Researcher: A methionine sits beside a cysteine in a loop of NADH-quinone oxidoreductase subunit E, our target, and several side chains of the starting minibinder gather around it.

The target sequence is: MTFALSEASRAAIDREVAKYPEGQAVSAVMAGLRIAQEQNGWLSPEAIDAVAQHLNIPPMAAMEVATFYNMYDVKPVGRWKITVCTNLPCALSGGEQAAEYVKEKLGIGFNETTPDGRFTLKEGECMGVCGDAPAIIVNNTRLCSWMSRKRIDALLDELK

The starting binder is: GKSRKEKLIELAKEFMKKKTKSKEKRKLFFYHFMQFLRKAEKTGRKVSEFEALFFMQEAEEMIKD

Predicted structure:
């Protein structure tokens, strides 16, 4: 299969590159990988390579960044990545119970994807959202707070 | 005074203060910013204010819509 950055993704990456002095396009690699992941759903080797080629940096430099930060997915993920915060402060506020409910509802565990390809379930670290527990993050871009079973049901129904 | 980490957190608060009034978006911003900061700190290096600004810009992109 062949991956190519769309015109919109290339333009967005170019805008990020413009934030840096000439010759420092490598500084835009995080943004480039984010944009490619938004386009592709995950950072396949081809997507990482396309970002590296567009930024004119070594493919290994892009790979190092892609494997370093938790927001990147270098293995296939479903259309909706559901991250439940379960480390200790969030667990004390219902995060563990919410994670177990999502597992039961979707029929999968952490780091697994539903057979229809819709959902991948991830365990997340609590980084300042424990006051909102049970907290769920969708595709890194949406924080869902106080996720009761009813709210979880509604969220999963909403995410086609 | 303040540790370098505490100073970087204060800079991130100032950065986000001008960007949104939404508490949920601010919390999501700090979720990502702190992840970036923690990962960088695990390598044993000190994060500069310039690097922290870069992390703030990336975290800001994560809270759009």
């Amino acid at each position: 299969m062949t991956f190519a950055l769309s015109e919109a993704s290339r333009a967005a990456i170019d805008r990020e590159v413009a934030k840096y002095p000439e010759g420092q396009a490598v500084s835009a690699v995080m943004a480039g990988l984010r944009i490619a992941q938004e386009q592709n759903g995950w950072l396949s080797p081809e997507a990482i390579d396309a970002v590296a080629q567009h930024l004119n940096i070594p493919p290994m430099a892009a790979m190092e960044v892609a494997t370093f930060y938790n927001m990147y997915d270098v293995k296939p993920v479903g259309r909706w990545k559901i991250t439940v915060c379960t480390n200790l402060p969030c667990a004390l506020s219902g995060g563990e119970q919410a994670a177990e409910y999502v597992k039961e509802k979707l029929g999968i565990g952490f780091n697994e994807t539903t057979p229809d390809g819709r959902f991948t379930l991830k365990e997340g670290e609590c980084m300042g959202v424990c006051g909102d527990a049970p907290a769920i993050i969708v595709n890194n871009t949406r924080l869902c707070s106080w996720m009761s079973r009813k709210r979880i049901d509604a969220l999963l129904d909403e995410l086609k | 005074g303040k540790s370098r980490k505490e100073k970087l957190i204060e800079l991130a608060k100032e950065f986000m203060k001008k960007k949104t009034k939404s508490k949920e978006k601010r919390k999501l911003f700090f979720y990502h910013f702190m992840q970036f900061l923690r990962k960088a700190e695990k390598t044993g290096r000190k994060v500069s204010e310039f690097e922290a600004l870069f992390f703030m810009q990336e975290a800001e992109e994560m809270i759009k819509d």

Modeller: That is the target's Met127, which faces the binder's second helix. The third helix lies against the target's Tyr20, Met30 and Arg34. Every structure and outcome here is a computed prediction, with no binding measurement behind it. Each variant changes the binder and is compared with the incumbent, the best design so far.

Researcher: The binder's Glu58 packs on the target's Met30 and Ala31 and forms a salt bridge with Arg34, though it lies near the like-charged Glu16. What does E58P do?

Modeller: It is predicted to be deleterious. Proline keeps the Met30 contact but loses Ala31 and the salt bridge. That probably costs more than relief from Glu16 returns, and proline may also strain the helix.

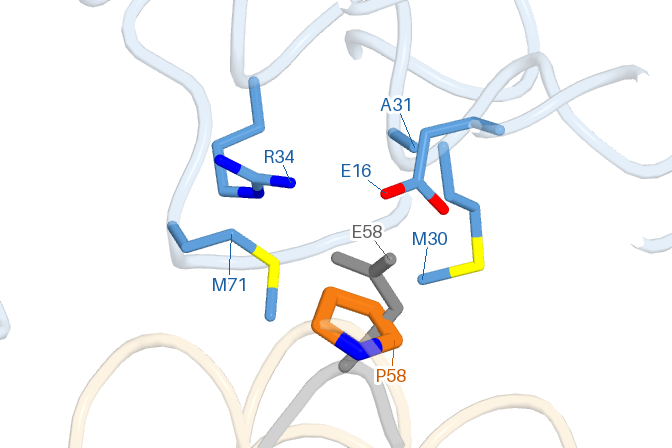
E58P near the target's Met30, Ala31 and Arg34, with the old side chain gray, the new one orange and target residues blue. These views use one predicted model apiece and draw its polar contacts as dashes; a bond that most other predictions lack is treated as absent in the text.

Researcher: The binder's Arg38 rests on the target's Met127. What about R38K?

Modeller: The predicted effect is neutral. Lysine trades that packing for a salt bridge with the target's Glu125, apparently an even exchange, and the incumbent stays.

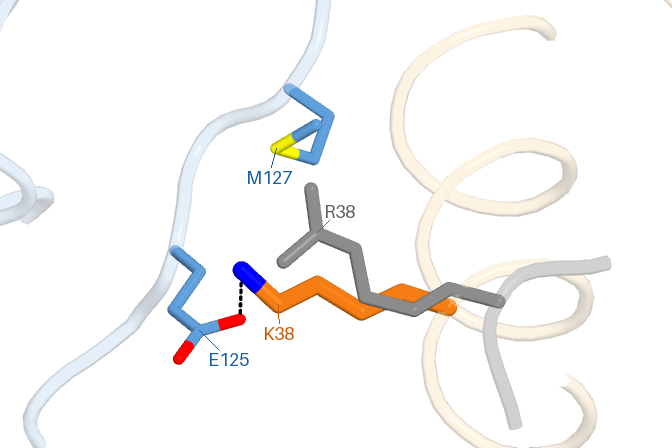
R38K with the target's Glu125 and Met127.

Researcher: E58D keeps the charge that pairs with the target's Arg34, on a shorter side chain. How does it fare?

Modeller: Predicted affinity is much lower. The binder has no reliable placement, so there are no new contacts to read. Charge alone seems insufficient, and glutamate's reach may be needed to serve both Arg34 and Met30.

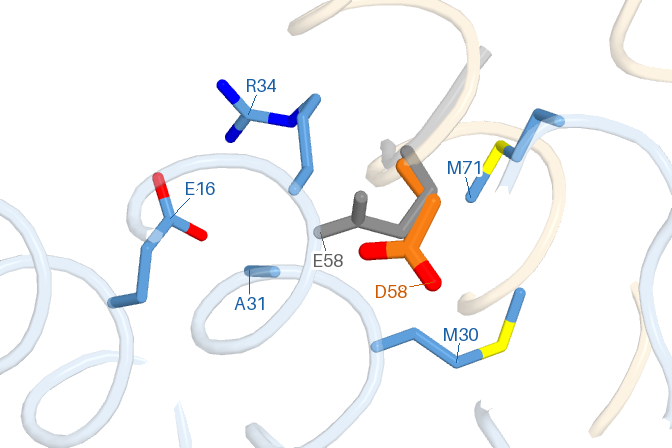
E58D beside the target's Glu16, Met30, Ala31 and Arg34.

Researcher: The binder's Leu28 lies on the target's Ile137, Thr141, Arg142 and Leu143. What happens with L28E?

Modeller: It is computed to be strongly unfavorable, and again the complex is too uncertain to describe. The likely trouble is the cost of stripping water from a carboxylate to set it against largely nonpolar side chains.

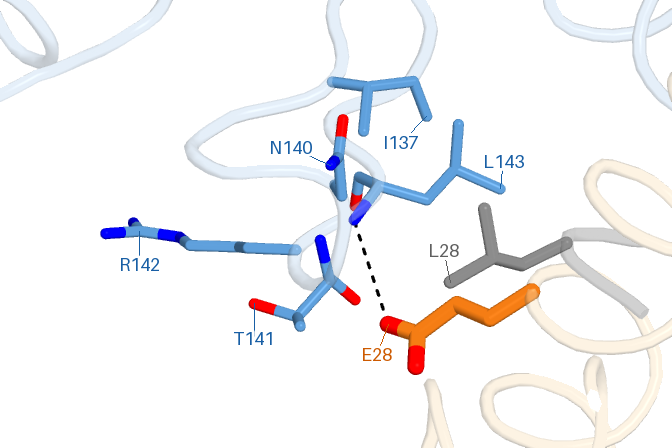
L28E with the target's Ile137, Thr141, Arg142 and Leu143.

Researcher: The binder's His32 packs on the target's Asn140 and hydrogen-bonds to its backbone. And H32W?

Modeller: That substitution is predicted to be beneficial, and the variant becomes the incumbent. Tryptophan keeps both interactions and also reaches the target's Asn70 and Met71. The larger ring plausibly buries more surface while still offering an NH donor. Nearby, the binder's Tyr31 gains a hydrogen bond to the backbone of the target's Glu125.

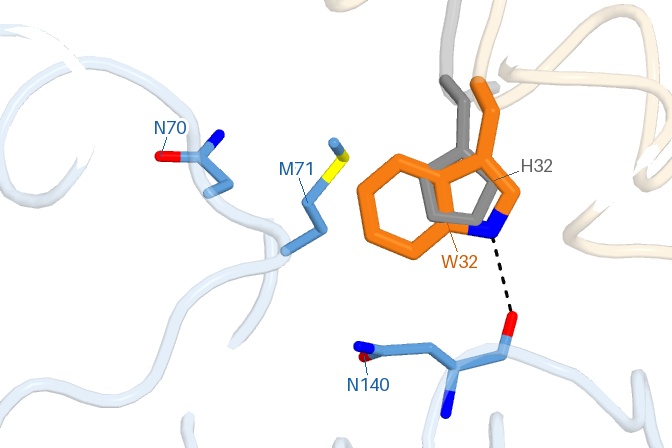
H32W among the target's Asn70, Met71 and Asn140.

Researcher: With Trp32 in place, the binder's Leu28 packs on the target's Thr141. Does L28I matter?

Modeller: Predicted affinity is about the same. Isoleucine leans on the target's Leu143 instead. Given the glutamate result, nonpolar character seems to matter more here than exact shape.

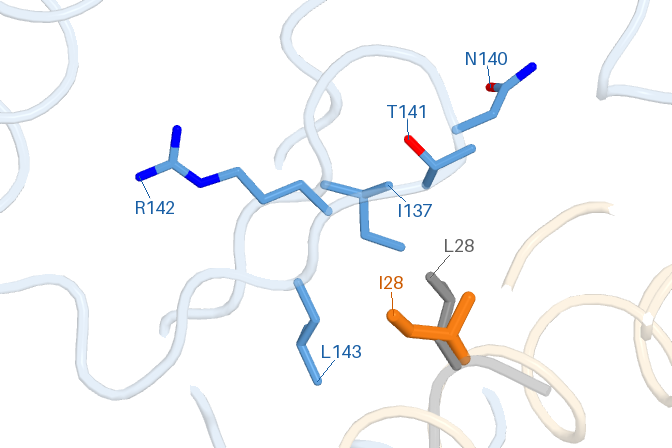
L28I near the target's Thr141 and Leu143.

Researcher: The binder's Glu61 packs against the target's Arg34 and makes a salt bridge with it. What comes of E61Q?

Modeller: It is predicted to be neutral. Glutamine, of similar length, keeps the packing without the salt bridge. The charge may be dispensable because the binder's Glu58 also pairs with that arginine.

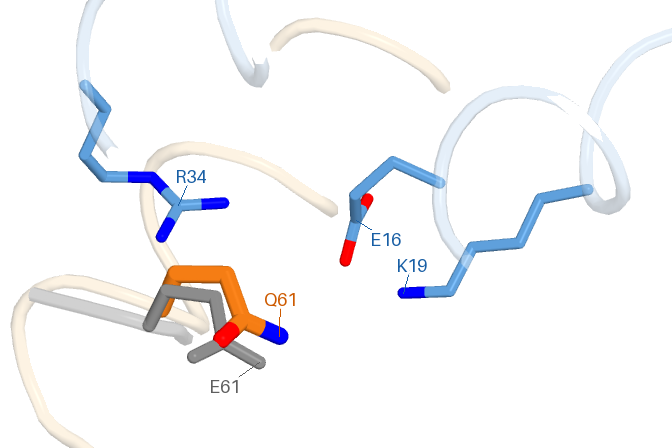
E61Q with the target's Glu16, Lys19 and Arg34.

Researcher: E58G removes the side chain that spans the target's Met30, Ala31 and Arg34. What is the outcome?

Modeller: This variant is computed to be highly unfavorable. Glycine only grazes Met30, the salt bridge is gone, and the binder's Trp32 slips off the target's Met71. As with proline and aspartate, the likely problem is losing a long acidic side chain, perhaps compounded by a more flexible helix.

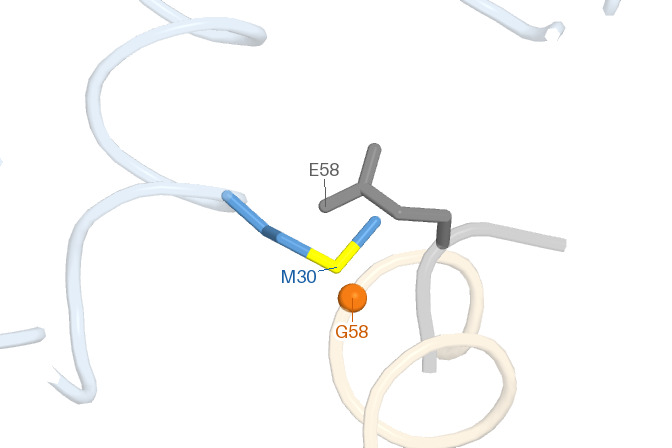
E58G near the target's Met30, with the old binder laid onto the new pose.

Researcher: The binder's Glu24 just brushes the target's Leu143. What if E24K reverses its charge?

Modeller: Predicted affinity hardly moves. Lysine packs on Leu143, but neither residue forms a salt bridge with the target, which may explain the indifference to charge.

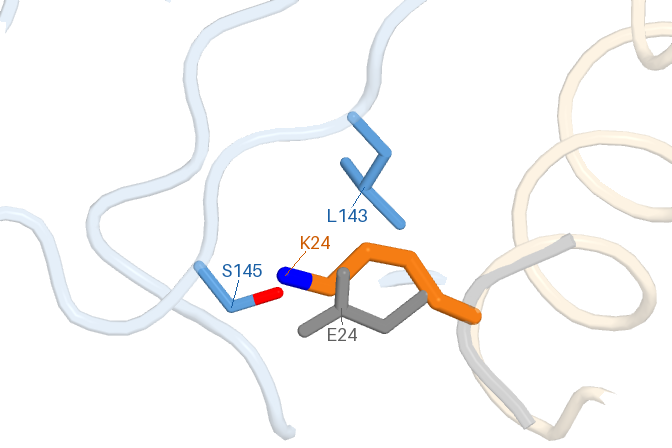
E24K beside the target's Leu143 and Ser145.

Researcher: The binder's Phe36 contacts the target's Met30, Tyr69 and Met71. How does F36V compare?

Modeller: It comes out neutral in the prediction. Valine keeps Tyr69 and picks up the target's Phe68, but leaves both methionines. Contacts elsewhere shift too, so a small repositioning may offset the missing ring. The incumbent keeps phenylalanine.

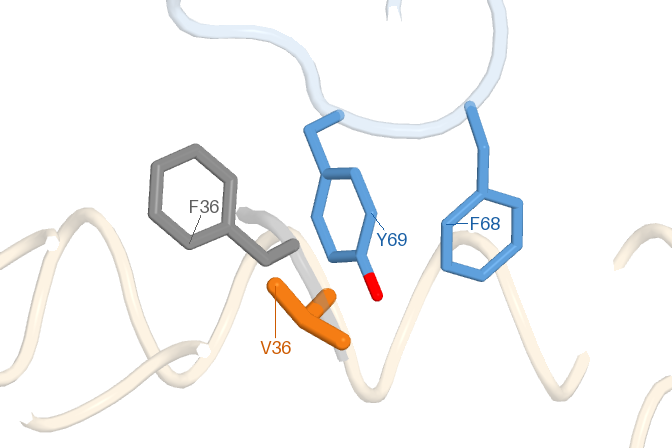
F36V with the target's Phe68 and Tyr69, the old binder laid onto the new pose.

Researcher: The binder's Met34 makes only glancing contact with the target's Met127. And M34F?

Modeller: There is no real change in predicted affinity. The ring settles on Met127 and the neighboring Gly128, and the contacts do not explain why that earns nothing.

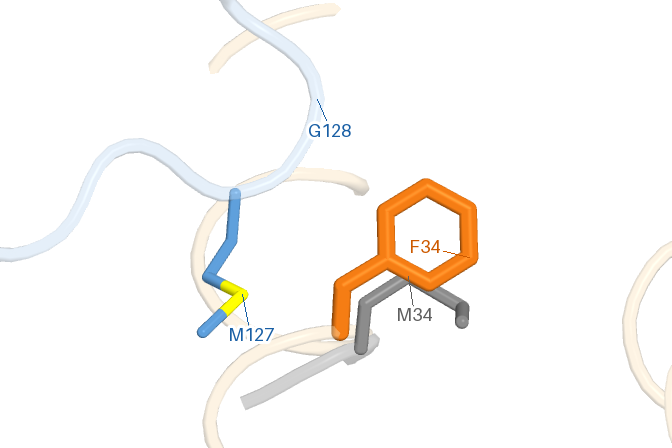
M34F against the target's Met127 and Gly128.

Researcher: The binder's Lys39 lies along the target's Phe68 and Tyr69 and hydrogen-bonds to the Phe68 backbone. What does K39Y give?

Modeller: Predicted affinity is lower. Tyrosine packs on both rings and on the target's Asn70, but the hydrogen bond disappears. Lysine probably suits this spot because its flexible chain covers the rings while delivering an amine to the backbone.

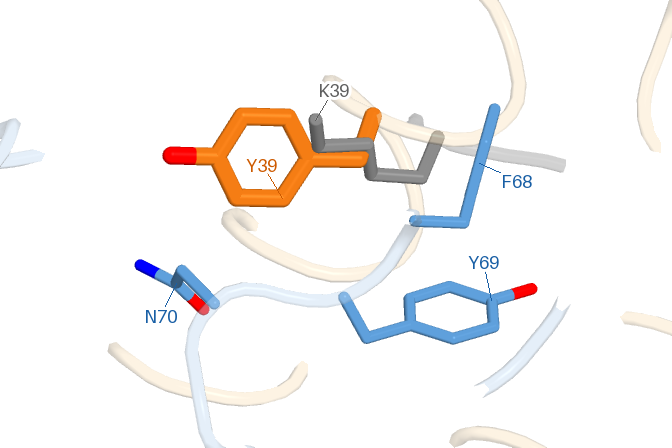
K39Y with the target's Phe68, Tyr69 and Asn70.

Researcher: The binder's Tyr31 packs on the target's Val129 and Ile137 and hydrogen-bonds to the Glu125 backbone. What about Y31W?

Modeller: The substitution is predicted to be neutral. Tryptophan preserves all of that and extends to the target's Cys85 and Met127. Either aromatic donor appears to serve, with no evident reward for extra size.

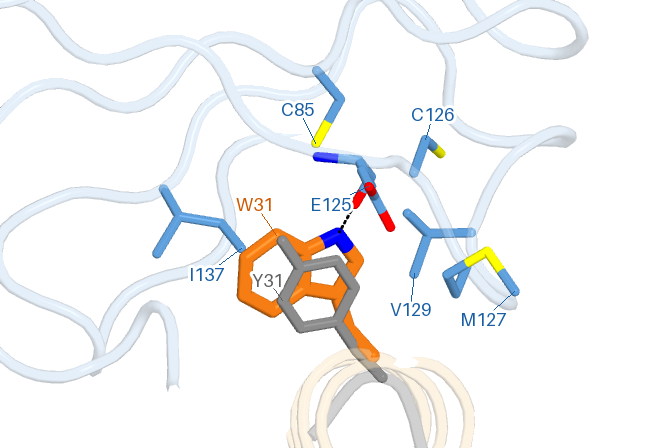
Y31W among the target's Cys85, Glu125, Met127, Val129 and Ile137.

Researcher: The binder's Arg38 still rests on the target's Met127. How does R38K behave alongside Trp32?

Modeller: Once more, predicted affinity is essentially unchanged. This time lysine stays on Met127 and makes no salt bridge, suggesting that the two long basic residues are interchangeable here.

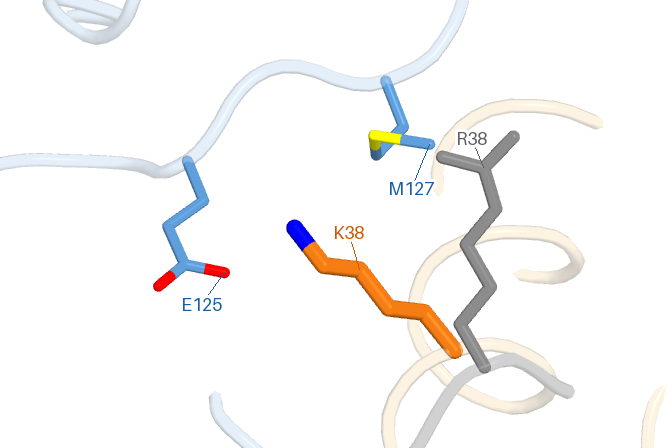
R38K near the target's Glu125 and Met127.

Researcher: The binder's Phe55 packs on the target's Met30. What is the effect of F55H?

Modeller: It is computed to be unfavorable. Histidine still meets Met30 and adds a hydrogen bond to the target's Tyr69, while the binder's Lys39 loses its packing on that tyrosine. A smaller, more polar ring is probably a poorer partner for methionine, and the new bond does not compensate.

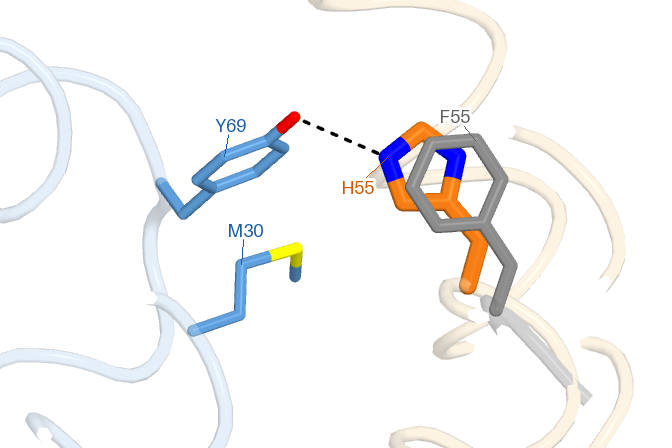
F55H with the target's Met30 and Tyr69.

Researcher: Next door, the binder's Phe54 touches the target's Tyr20 and Met30. How does F54I do?

Modeller: Predicted affinity is much higher, and this variant, which retains Trp32, becomes the incumbent. Isoleucine packs on the target's Tyr20 and Ser27. The binder's Phe50 moves from the target's Pro21 to Ser27, and the binder's Gln57 gains a hydrogen bond to Tyr20. The more compact side chain may let this helix seat better, though the contacts only partly explain so large a gain.

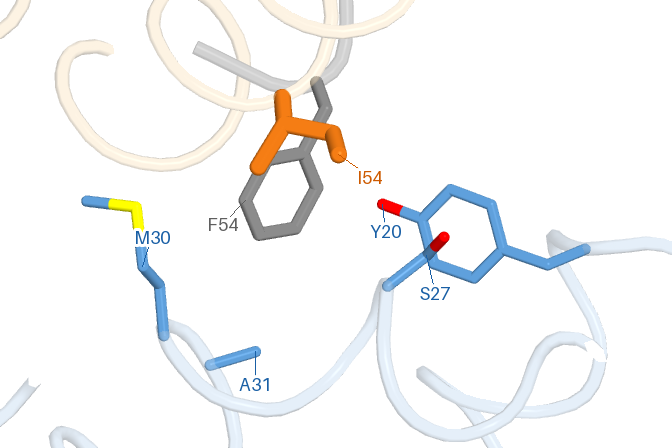
F54I near the target's Tyr20, Ser27, Met30 and Ala31.

Researcher: Arg45, in a binder loop, scarcely reaches the target's Tyr69. What about R45S?

Modeller: The predicted result is neutral. Serine makes no consistent contact with the target, and the arginine presumably contributed little.

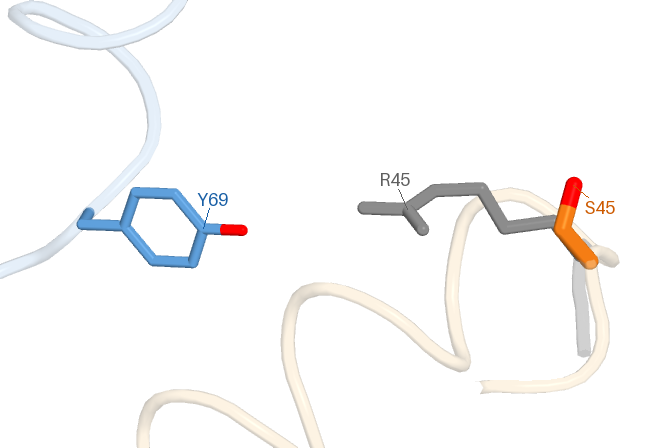
R45S and the target's Tyr69.

Researcher: The binder's Glu61 packs on and pairs with the target's Arg34, close to Glu16. What does E61D do?

Modeller: It is predicted to be deleterious. Aspartate keeps the packing, the salt bridge and the nearness to Glu16, so local contacts offer little explanation, although the binder's Trp32 loses the target's Asn70. Since glutamine is tolerated, length may count for more than charge.

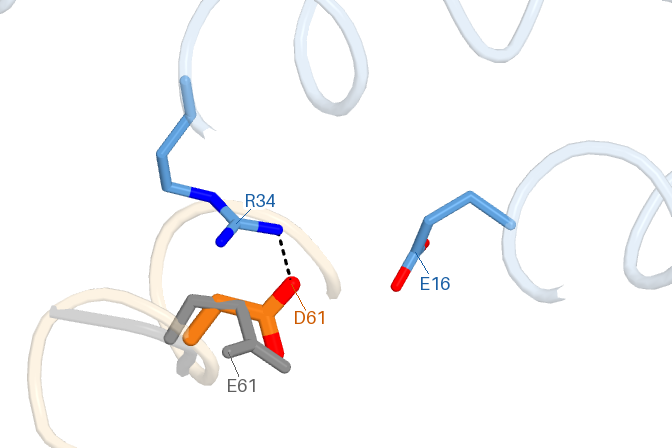
E61D with the target's Glu16 and Arg34.

Researcher: Which design is best overall?

Modeller: The incumbent carrying H32W and F54I. Its predicted affinity is far higher than the starting binder's, and its interface is modelled with confidence.

Its sequence is: GKSRKEKLIELAKEFMKKKTKSKEKRKLFFYWFMQFLRKAEKTGRKVSEFEALIFMQEAEEMIKD

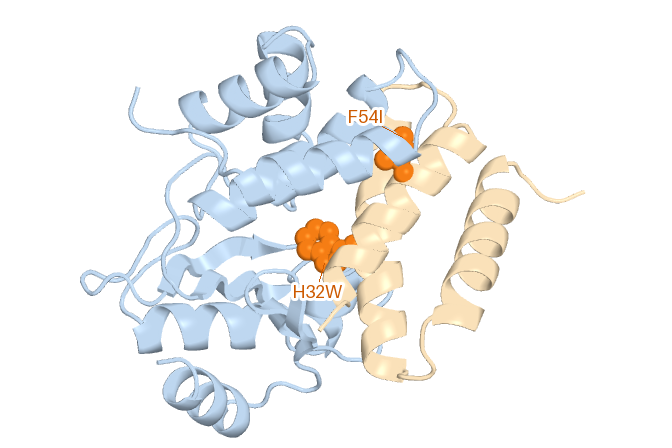
The final complex, with the target pale blue, the binder pale orange and the side chains that differ from the start as orange spheres.

Researcher: What does this target want from a binder?

Modeller: On the binder's second helix, the predictions favor a nonpolar residue at 28 against the target's Thr141 and Leu143, and an aromatic donor at 31 for the target's Glu125 backbone. They favor tryptophan at 32, spanning the target's Asn70, Met71 and Asn140, and lysine at 39 for the target's Phe68 backbone.

On the third helix, they favor isoleucine over phenylalanine at 54, beside the target's Tyr20 and Ser27, and a nonpolar ring at 55 on the target's Met30. Facing the target's Arg34, they prefer glutamate at 58 and either glutamate or glutamine at 61. Binder positions 24, 34, 36, 38 and 45 tolerate the substitutions tried.

The predictions argue against an acid at 28, shortening 58 or 61, and giving up the backbone hydrogen bond at 39 or the nonpolar ring at 55 in exchange for new contacts.